# Mutating a minibinder against a VapC family toxin

The target is a type II toxin-antitoxin system VapC family toxin from the Rhizobium/Agrobacterium group.

Target sequence: MRRIVVDTNVFVRALVKEASEHGRIAEALLSSATLVVTPTVLLEGEWVMRGIMKISRQTINQLLSAALEISAFEFEQHTSVAVAVRAHAAGMDFADALHVSLTAADETFLTFDKGLVKLAQKHMNSVSVELAS

Starting binder: MSEELLELLKSVFRRIWKENSEEYDIDPDDADKYANDFIEFALQHAKLQGLPLTEENIAQFAEIYLDFNFRFQ

Predicted complex (target, then binder):
């Protein structure tokens, strides 16, 4: 089956099964290809769903959680993305959770945001996170 | 779907389309060309979010439809 890297518009329309010409095209791709989702497309896609489409965080989390289990979606850095989606379910901003989750085992995520440090230590304690001071 | 709901969806969509046509740089008289797509969008969006199809929510869905299809691109 073809592996196709998708842009944000295609990703979001496929994920929400948006009823339009472009949404029907994107949904049809799920049955005929593997849609490769890069972290930058995922990040922008969450913002589109939240900021443009006004979808609630709970619904966004449900959509992303379900998409992680579907073979038609291939998320680059799948393990990191899964951790980010779980942290998002626990209340973390998705962009924050994703940025932190992409930190490698031998790396440290550095931030000026005290609140982010506290949340990551609570919900993402497998990642080394430090306050810049 | 009742004819009453169908007419509500169409009438709200025409109003929101016309009111926002300058902002989105679209022809204020073109709403009917997109009405069927909007109706499907609104029904799916309402179901996705668990929201009733009140006039207020339909107007919000119409604004989201315009943003997603005519601004975000």
């Amino acid at each position: 089956m073809r592996r196709i890297v998708v842009d944000t518009n295609v990703f979001v329309r496929a994920l929400v099964k948006e009823a339009s010409e472009h949404g029907r095209i994107a949904e049809a791709l799920l049955s005929s290809a593997t849609l490769v989702v890069t972290p930058t497309v995922l990040l922008e896609g969450e913002w589109v769903m939240r900021g443009i489409m006004k979808i609630s965080r709970q619904t966004i989390n449900q959509l992303l959680s379900a998409a992680l289990e579907i073979s038609a979606f291939e998320f680059e850095q799948h393990t990191s993305v899964a951790v980010a989606v779980r942290a998002h379910a626990a209340g973390m901003d998705f962009a924050d959770a994703l940025h932190v989750s992409l930190t490698a085992a031998d790396e440290t995520f550095l931030t000026f945001d005290k609140g982010l440090v506290k949340l990551a230590q609570k919900h993402m304690n497998s990642v080394s996170v430090e306050l810049a001071s | 779907m009742s004819e009453e709901l169908l007419e509500l969806l169409k009438s709200v969509f025409r109003r929101i389309w016309k009111e926002n046509s300058e902002e989105y740089d679209i022809d204020p008289d073109d709403a009917d060309k997109y009405a069927n797509d909007f109706i499907e969008f609104a029904l799916q969006h309402a179901k996705l979010q668990g929201l009733p199809l009140t006039e207020e929510n339909i107007a919000q869905f119409a604004e989201i439809y315009l943003d997603f299809n005519f601004r975000f691109q």

All structures and outcomes here are computed predictions rather than measurements, and real binding may differ.

## 1. What happens on mutating binder phenylalanine 41 to tyrosine?

The mutation is expected to reduce affinity. Phe41, on the binder's second helix, rests against target Glu18, but the tyrosine variant cannot be placed reliably on the target. There may be too little room for the added hydroxyl.

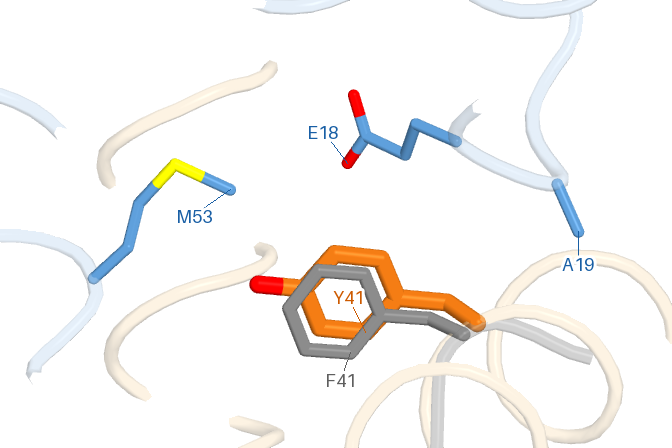
Phenylalanine 41 (gray) to tyrosine (orange), with target Glu18, Ala19 and Met53 in blue. Throughout, dashed lines are the polar contacts of just the one model drawn; only those that persist from model to model count as bonds in the text.

## 2. How does changing binder leucine 48 to lysine affect the complex?

It is predicted to destabilize the complex. Leu48, on the second helix, lies against target Thr59 and Leu63. With lysine the binding geometry is uncertain, plausibly because a charged group is costly to bury on this largely nonpolar patch.

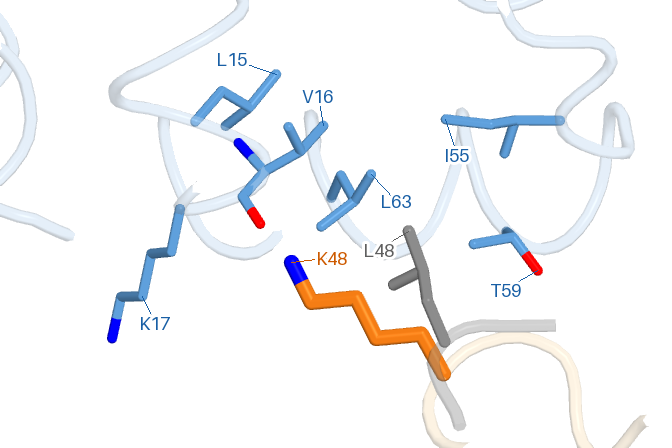
Leucine 48 to lysine, overlaid on the earlier pose near target Ile55, Thr59 and Leu63.

## 3. What about binder phenylalanine 68 to lysine?

This variant is less likely to bind, by the model. From the third helix, Phe68 nestles among target Val12, Arg13, Glu18, Val48 and Met53. Lysine gives no dependable arrangement, and its thin, charged chain is probably a poor substitute for a broad hydrophobic ring.

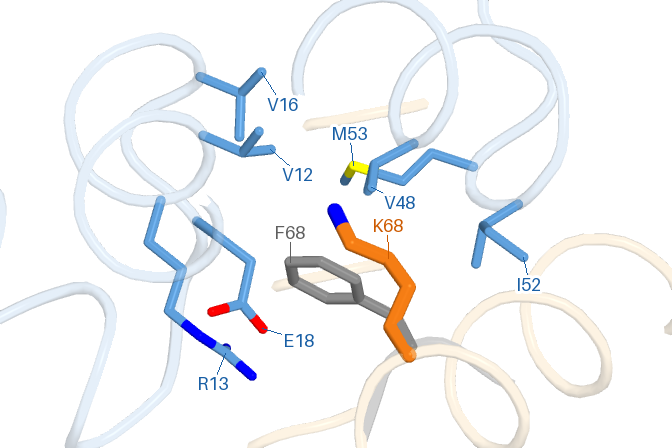
Phenylalanine 68 to lysine, overlaid on the earlier pose near target Val12, Arg13, Val48 and Met53.

## 4. And binder phenylalanine 68 to glutamate?

The result is another predicted loss. Although target Arg13 offers an opposite charge nearby, no clear binding mode emerges. Since both charges fare worse, the site seems to need the ring's nonpolar bulk.

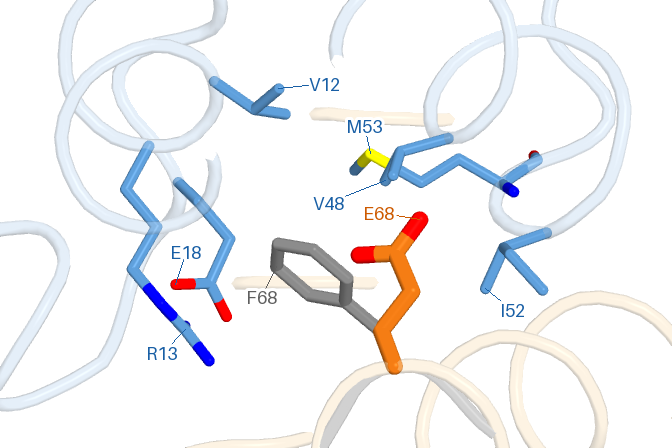
Phenylalanine 68 to glutamate, overlaid on the earlier pose near target Arg13, Glu18, Val48 and Met53.

## 5. What comes of mutating binder glutamine 49 to tyrosine?

The modelled interface deteriorates. Gln49, on the second helix, only brushes the target stretch from Met53 to Ser56. Tyrosine leaves the binder's placement in doubt, so the contacts offer no explanation, though a bulky ring may fit poorly here.

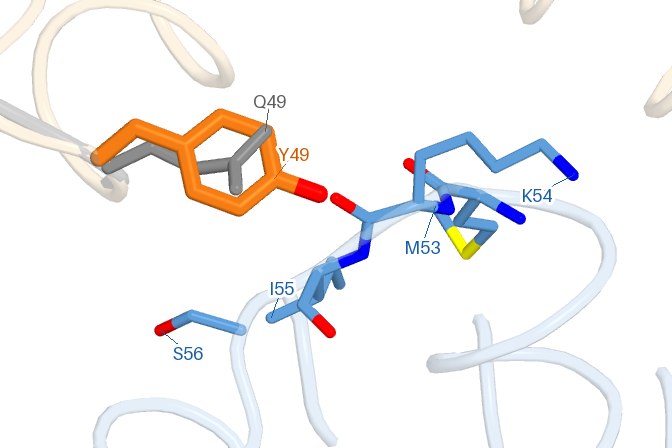
Glutamine 49 to tyrosine, overlaid on the earlier pose beside target Met53, Lys54, Ile55 and Ser56.

## 6. What does changing binder leucine 48 to histidine do?

It is expected to reduce affinity. The model finds no convincing complex to compare with leucine's fit against target Thr59 and Leu63. Histidine, like lysine, is more polar than leucine, which suggests a preference for an aliphatic side chain.

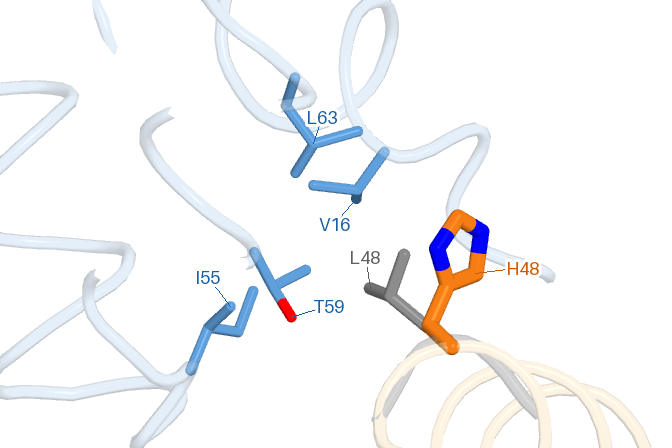
Leucine 48 to histidine, overlaid on the earlier pose near target Val16, Ile55, Thr59 and Leu63.

## 7. What follows from mutating binder asparagine 69 to alanine?

A predicted loss follows, so the starting binder remains the best design so far. Asn69, on the third helix, forms a hydrogen bond with target Arg13. Alanine's methyl group cannot, which may be why this variant has no well-defined placement.

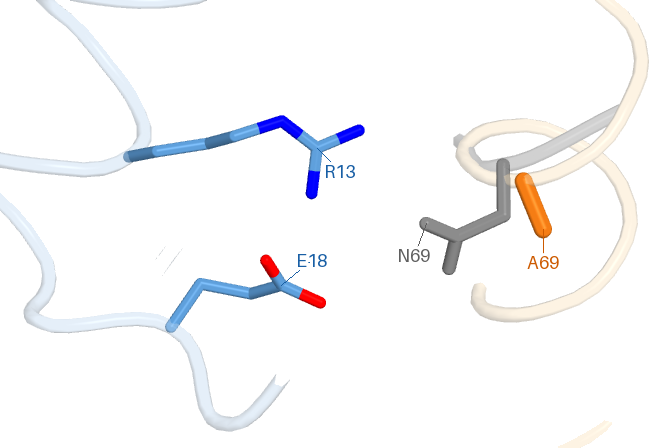
Asparagine 69 to alanine, overlaid on the earlier pose beside target Arg13 and Glu18.

## 8. What about binder glutamine 49 to glutamate?

The modelled interface improves greatly, and this variant becomes the best design so far. Where glutamine only grazed the surface, Glu49 sits against target Ile55 and forms hydrogen bonds with target Thr59 and with both the backbone and side chain of Ser56. Elsewhere, binder Gln73 gains a hydrogen bond to target His22.

Glutamate is about the size of glutamine, but both its terminal oxygens accept hydrogen bonds. That probably suits this cluster of hydroxyl and backbone donors better than either an amide or a tyrosine ring.

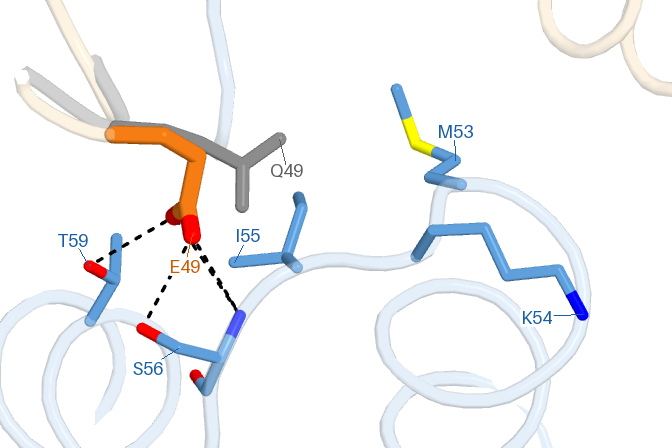
Glutamine 49 to glutamate, with target Ile55, Ser56 and Thr59.

## 9. How does mutating binder histidine 45 to valine play out?

It is predicted to destabilize the complex severely. His45, on the second helix, hydrogen-bonds to the backbone of target Met53, whereas the shorter, nonpolar valine hardly reaches that residue. The binder shifts: its Phe41 meets target Met53 and its Phe68 meets target Asn9, but the losses include the salt bridge from binder Asp37 to target Arg24. Histidine may help set this design's orientation.

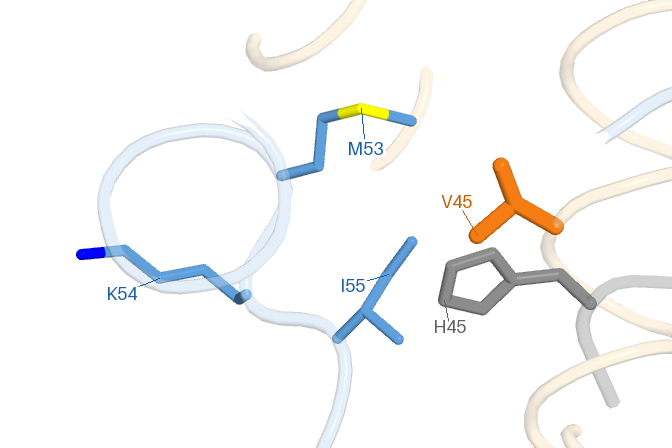
Histidine 45 to valine, with target Met53, Lys54 and Ile55.

## 10. What happens on changing binder phenylalanine 72 to tyrosine?

The mutation is expected to enhance affinity, and it joins Glu49 in the best design so far. Phe72, on the third helix, touches target Asn9 and Val48. Tyrosine keeps the Val48 contact and adds a hydrogen bond to target Glu44. Giving the ring a hydroxyl with a ready partner apparently outweighs losing the bond between binder Gln73 and target His22.

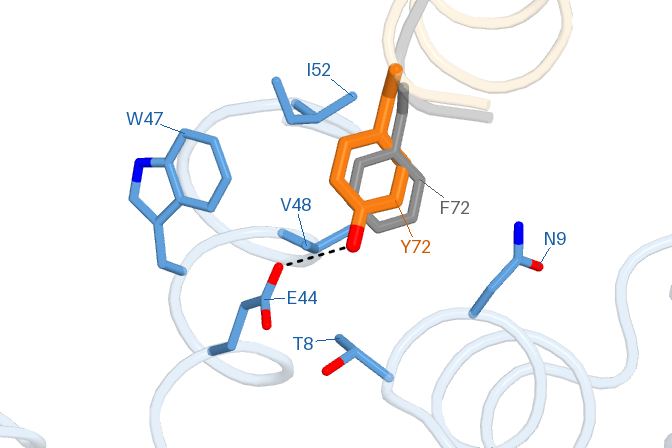
Phenylalanine 72 to tyrosine, with target Asn9, Glu44 and Val48.

## 11. What does mutating binder glutamate 40 to glutamine do?

Predicted affinity stays about the same, and the mutation is not kept. Either residue leans from the second helix onto target Ala19, so the charge seems unimportant in this design. Other changes may cancel out: binder Gln44 loses hydrogen bonds to the backbone of target Lys17 and Ala19, while the backbone of binder Leu48 gains one to target Thr59.

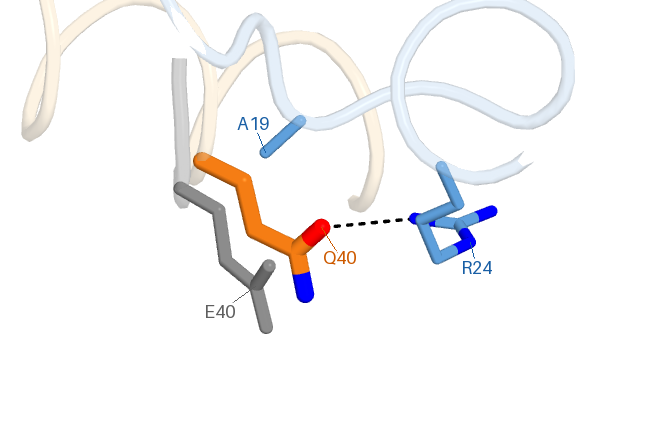
Glutamate 40 to glutamine, with target Ala19 and Arg24.

## 12. What about binder tyrosine 72 to aspartate?

This is a large predicted loss. Tyrosine's contacts with target Glu44 and Val48 disappear, and aspartate finds no lasting partner. The binder moves, with its Asp37 trading target Arg24 for Arg13. Aspartate is probably too short and polar to cover Val48, and Glu44 may repel it.

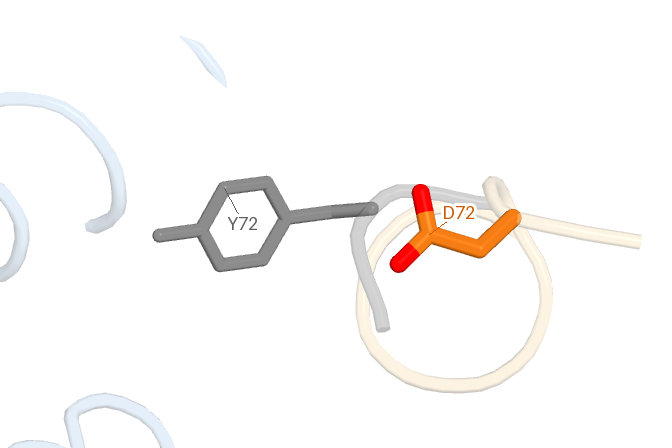
Tyrosine 72 to aspartate, with the earlier binder overlaid on the new pose and no target residue near enough to draw.

## 13. What comes of changing binder glutamate 40 to tyrosine?

By the model, this variant is less likely to bind. Tyrosine touches target Ala19 just as glutamate does. Binder Gln44 loses its bond to the Ala19 backbone and binder Leu48 leaves target Ile55, but both also happen in the glutamine variant at no apparent cost. The contacts therefore do not explain the result.

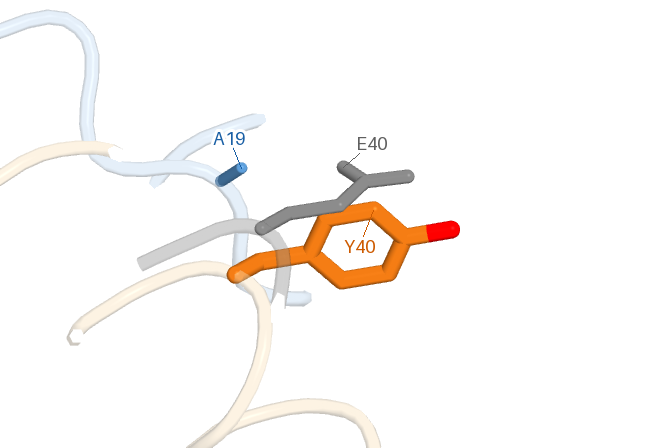
Glutamate 40 to tyrosine, with target Ala19.

## 14. How does mutating binder asparagine 69 to lysine affect the interface?

The modelled interface deteriorates. In the best design so far, Asn69 hydrogen-bonds to target Arg13 and Glu18, while lysine holds on to neither. Salt bridges rearrange elsewhere, and binder Phe41 loses touch with Glu18. Together with the alanine variant, this suggests that the site favors an amide that can both donate and accept hydrogen bonds.

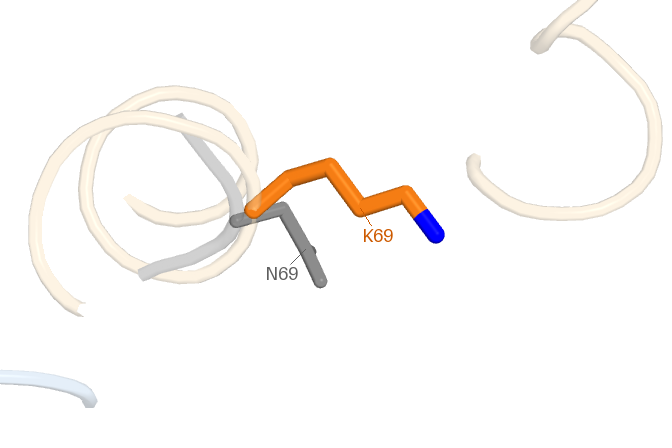
Asparagine 69 to lysine, with the earlier binder overlaid on the new pose and no target residue near enough to draw.

## 15. What follows from changing binder leucine 48 to tyrosine?

The mutation is expected to reduce affinity sharply. Leu48 now fits against target Ile55 and Thr59, and the tyrosine variant cannot be positioned with any certainty. Its ring may be too large and too polar, in keeping with leucine's advantage over lysine and histidine.

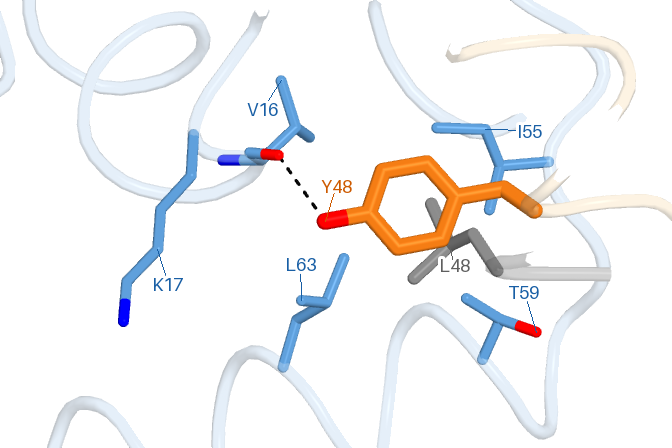
Leucine 48 to tyrosine, with target Val16, Ile55, Thr59 and Leu63.

## 16. What does mutating binder phenylalanine 41 to asparagine do?

It brings a large predicted gain and is carried into the best design so far. Phenylalanine lies against target Glu18 and Met53. Asparagine instead hydrogen-bonds to Glu18 and to the backbone of target Ala19, which it also rests against. Binder Asp37, Glu49 and Tyr72 gain close contact with target Ala19, Ser56 and Ile52, respectively.

In exchange, binder Gln44 loses its bonds to the backbone of target Lys17 and Ala19, and binder His45 its bond to that of target Met53. A small polar side chain probably matches this loop better than a ring, which would also explain why tyrosine's hydroxyl is no help.

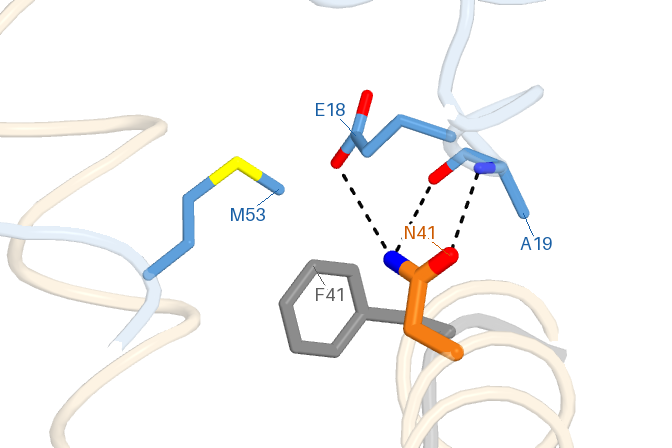
Phenylalanine 41 to asparagine, with target Glu18, Ala19 and Met53.

## 17. What happens on changing binder isoleucine 64 to glycine?

The mutation is predicted to destabilize the complex and is not kept. Ile64, on the third helix, presses against target Met53 and Lys54, whereas glycine only skims target Ile52. Binder Glu49 gains packing with target Thr59, but this seems not to make up for the missing side chain. Glycine may also loosen the helix.

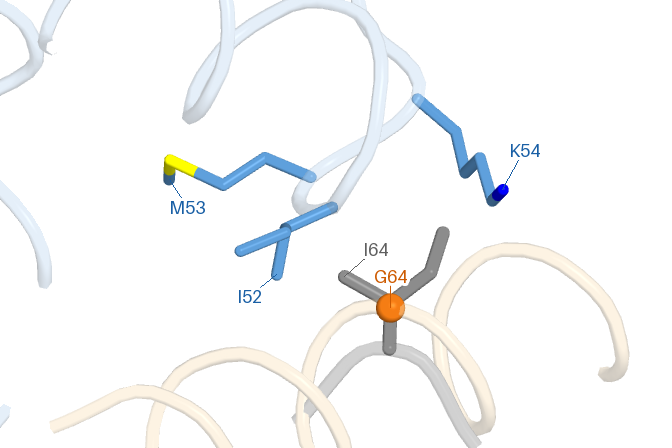
Isoleucine 64 to glycine, with target Ile52, Met53 and Lys54.

## Which design comes out best?

The best design combines glutamine 49 to glutamate, phenylalanine 72 to tyrosine and phenylalanine 41 to asparagine. By the model, it is far more likely to bind than the starting binder, and its interface is predicted with confidence.

Final binder: MSEELLELLKSVFRRIWKENSEEYDIDPDDADKYANDFIENALQHAKLEGLPLTEENIAQFAEIYLDFNFRYQ

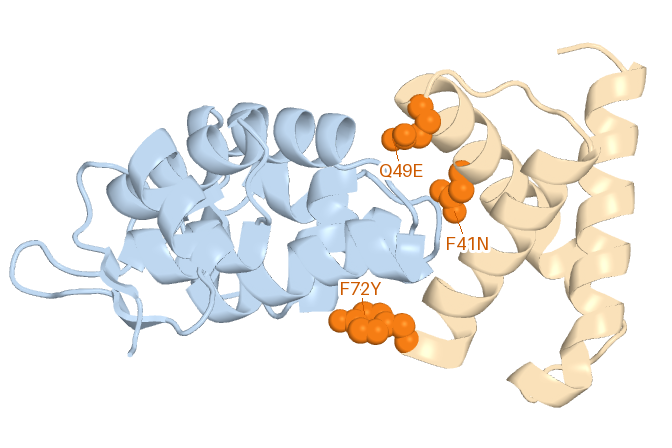
The whole final complex, with the target pale blue, the binder pale orange and the mutated side chains as orange spheres.

## What does this target want from a binder?

On the binder's second helix, the predictions favor hydrogen-bonding side chains matched to the target's loops: asparagine at 41 for target Glu18 and Ala19, and glutamate at 49 for target Ser56 and nearby Thr59. Leucine is preferred at 48. Binder Asp37 pairs with target Arg24 and binder Gln44 bonds to the backbone of target Val16, though neither position is tested by mutation.

On the third helix, they favor hydrophobic bulk at 64 and 68, which together cover target Val48, Ile52 and Met53. Beside these, asparagine at 69 links target Arg13 and Glu18, and tyrosine at 72 lies against target Trp47, Val48 and Ile52 while bonding to Glu44.

The predictions argue against tyrosine at 40, 41 or 49, valine at 45, polar or aromatic replacements at 48, glycine at 64, either charge at 68, alanine or lysine at 69, and aspartate at 72. Added polarity appears to pay where the side chain fits and reaches a specific partner, with the hydrophobic anchors left in place.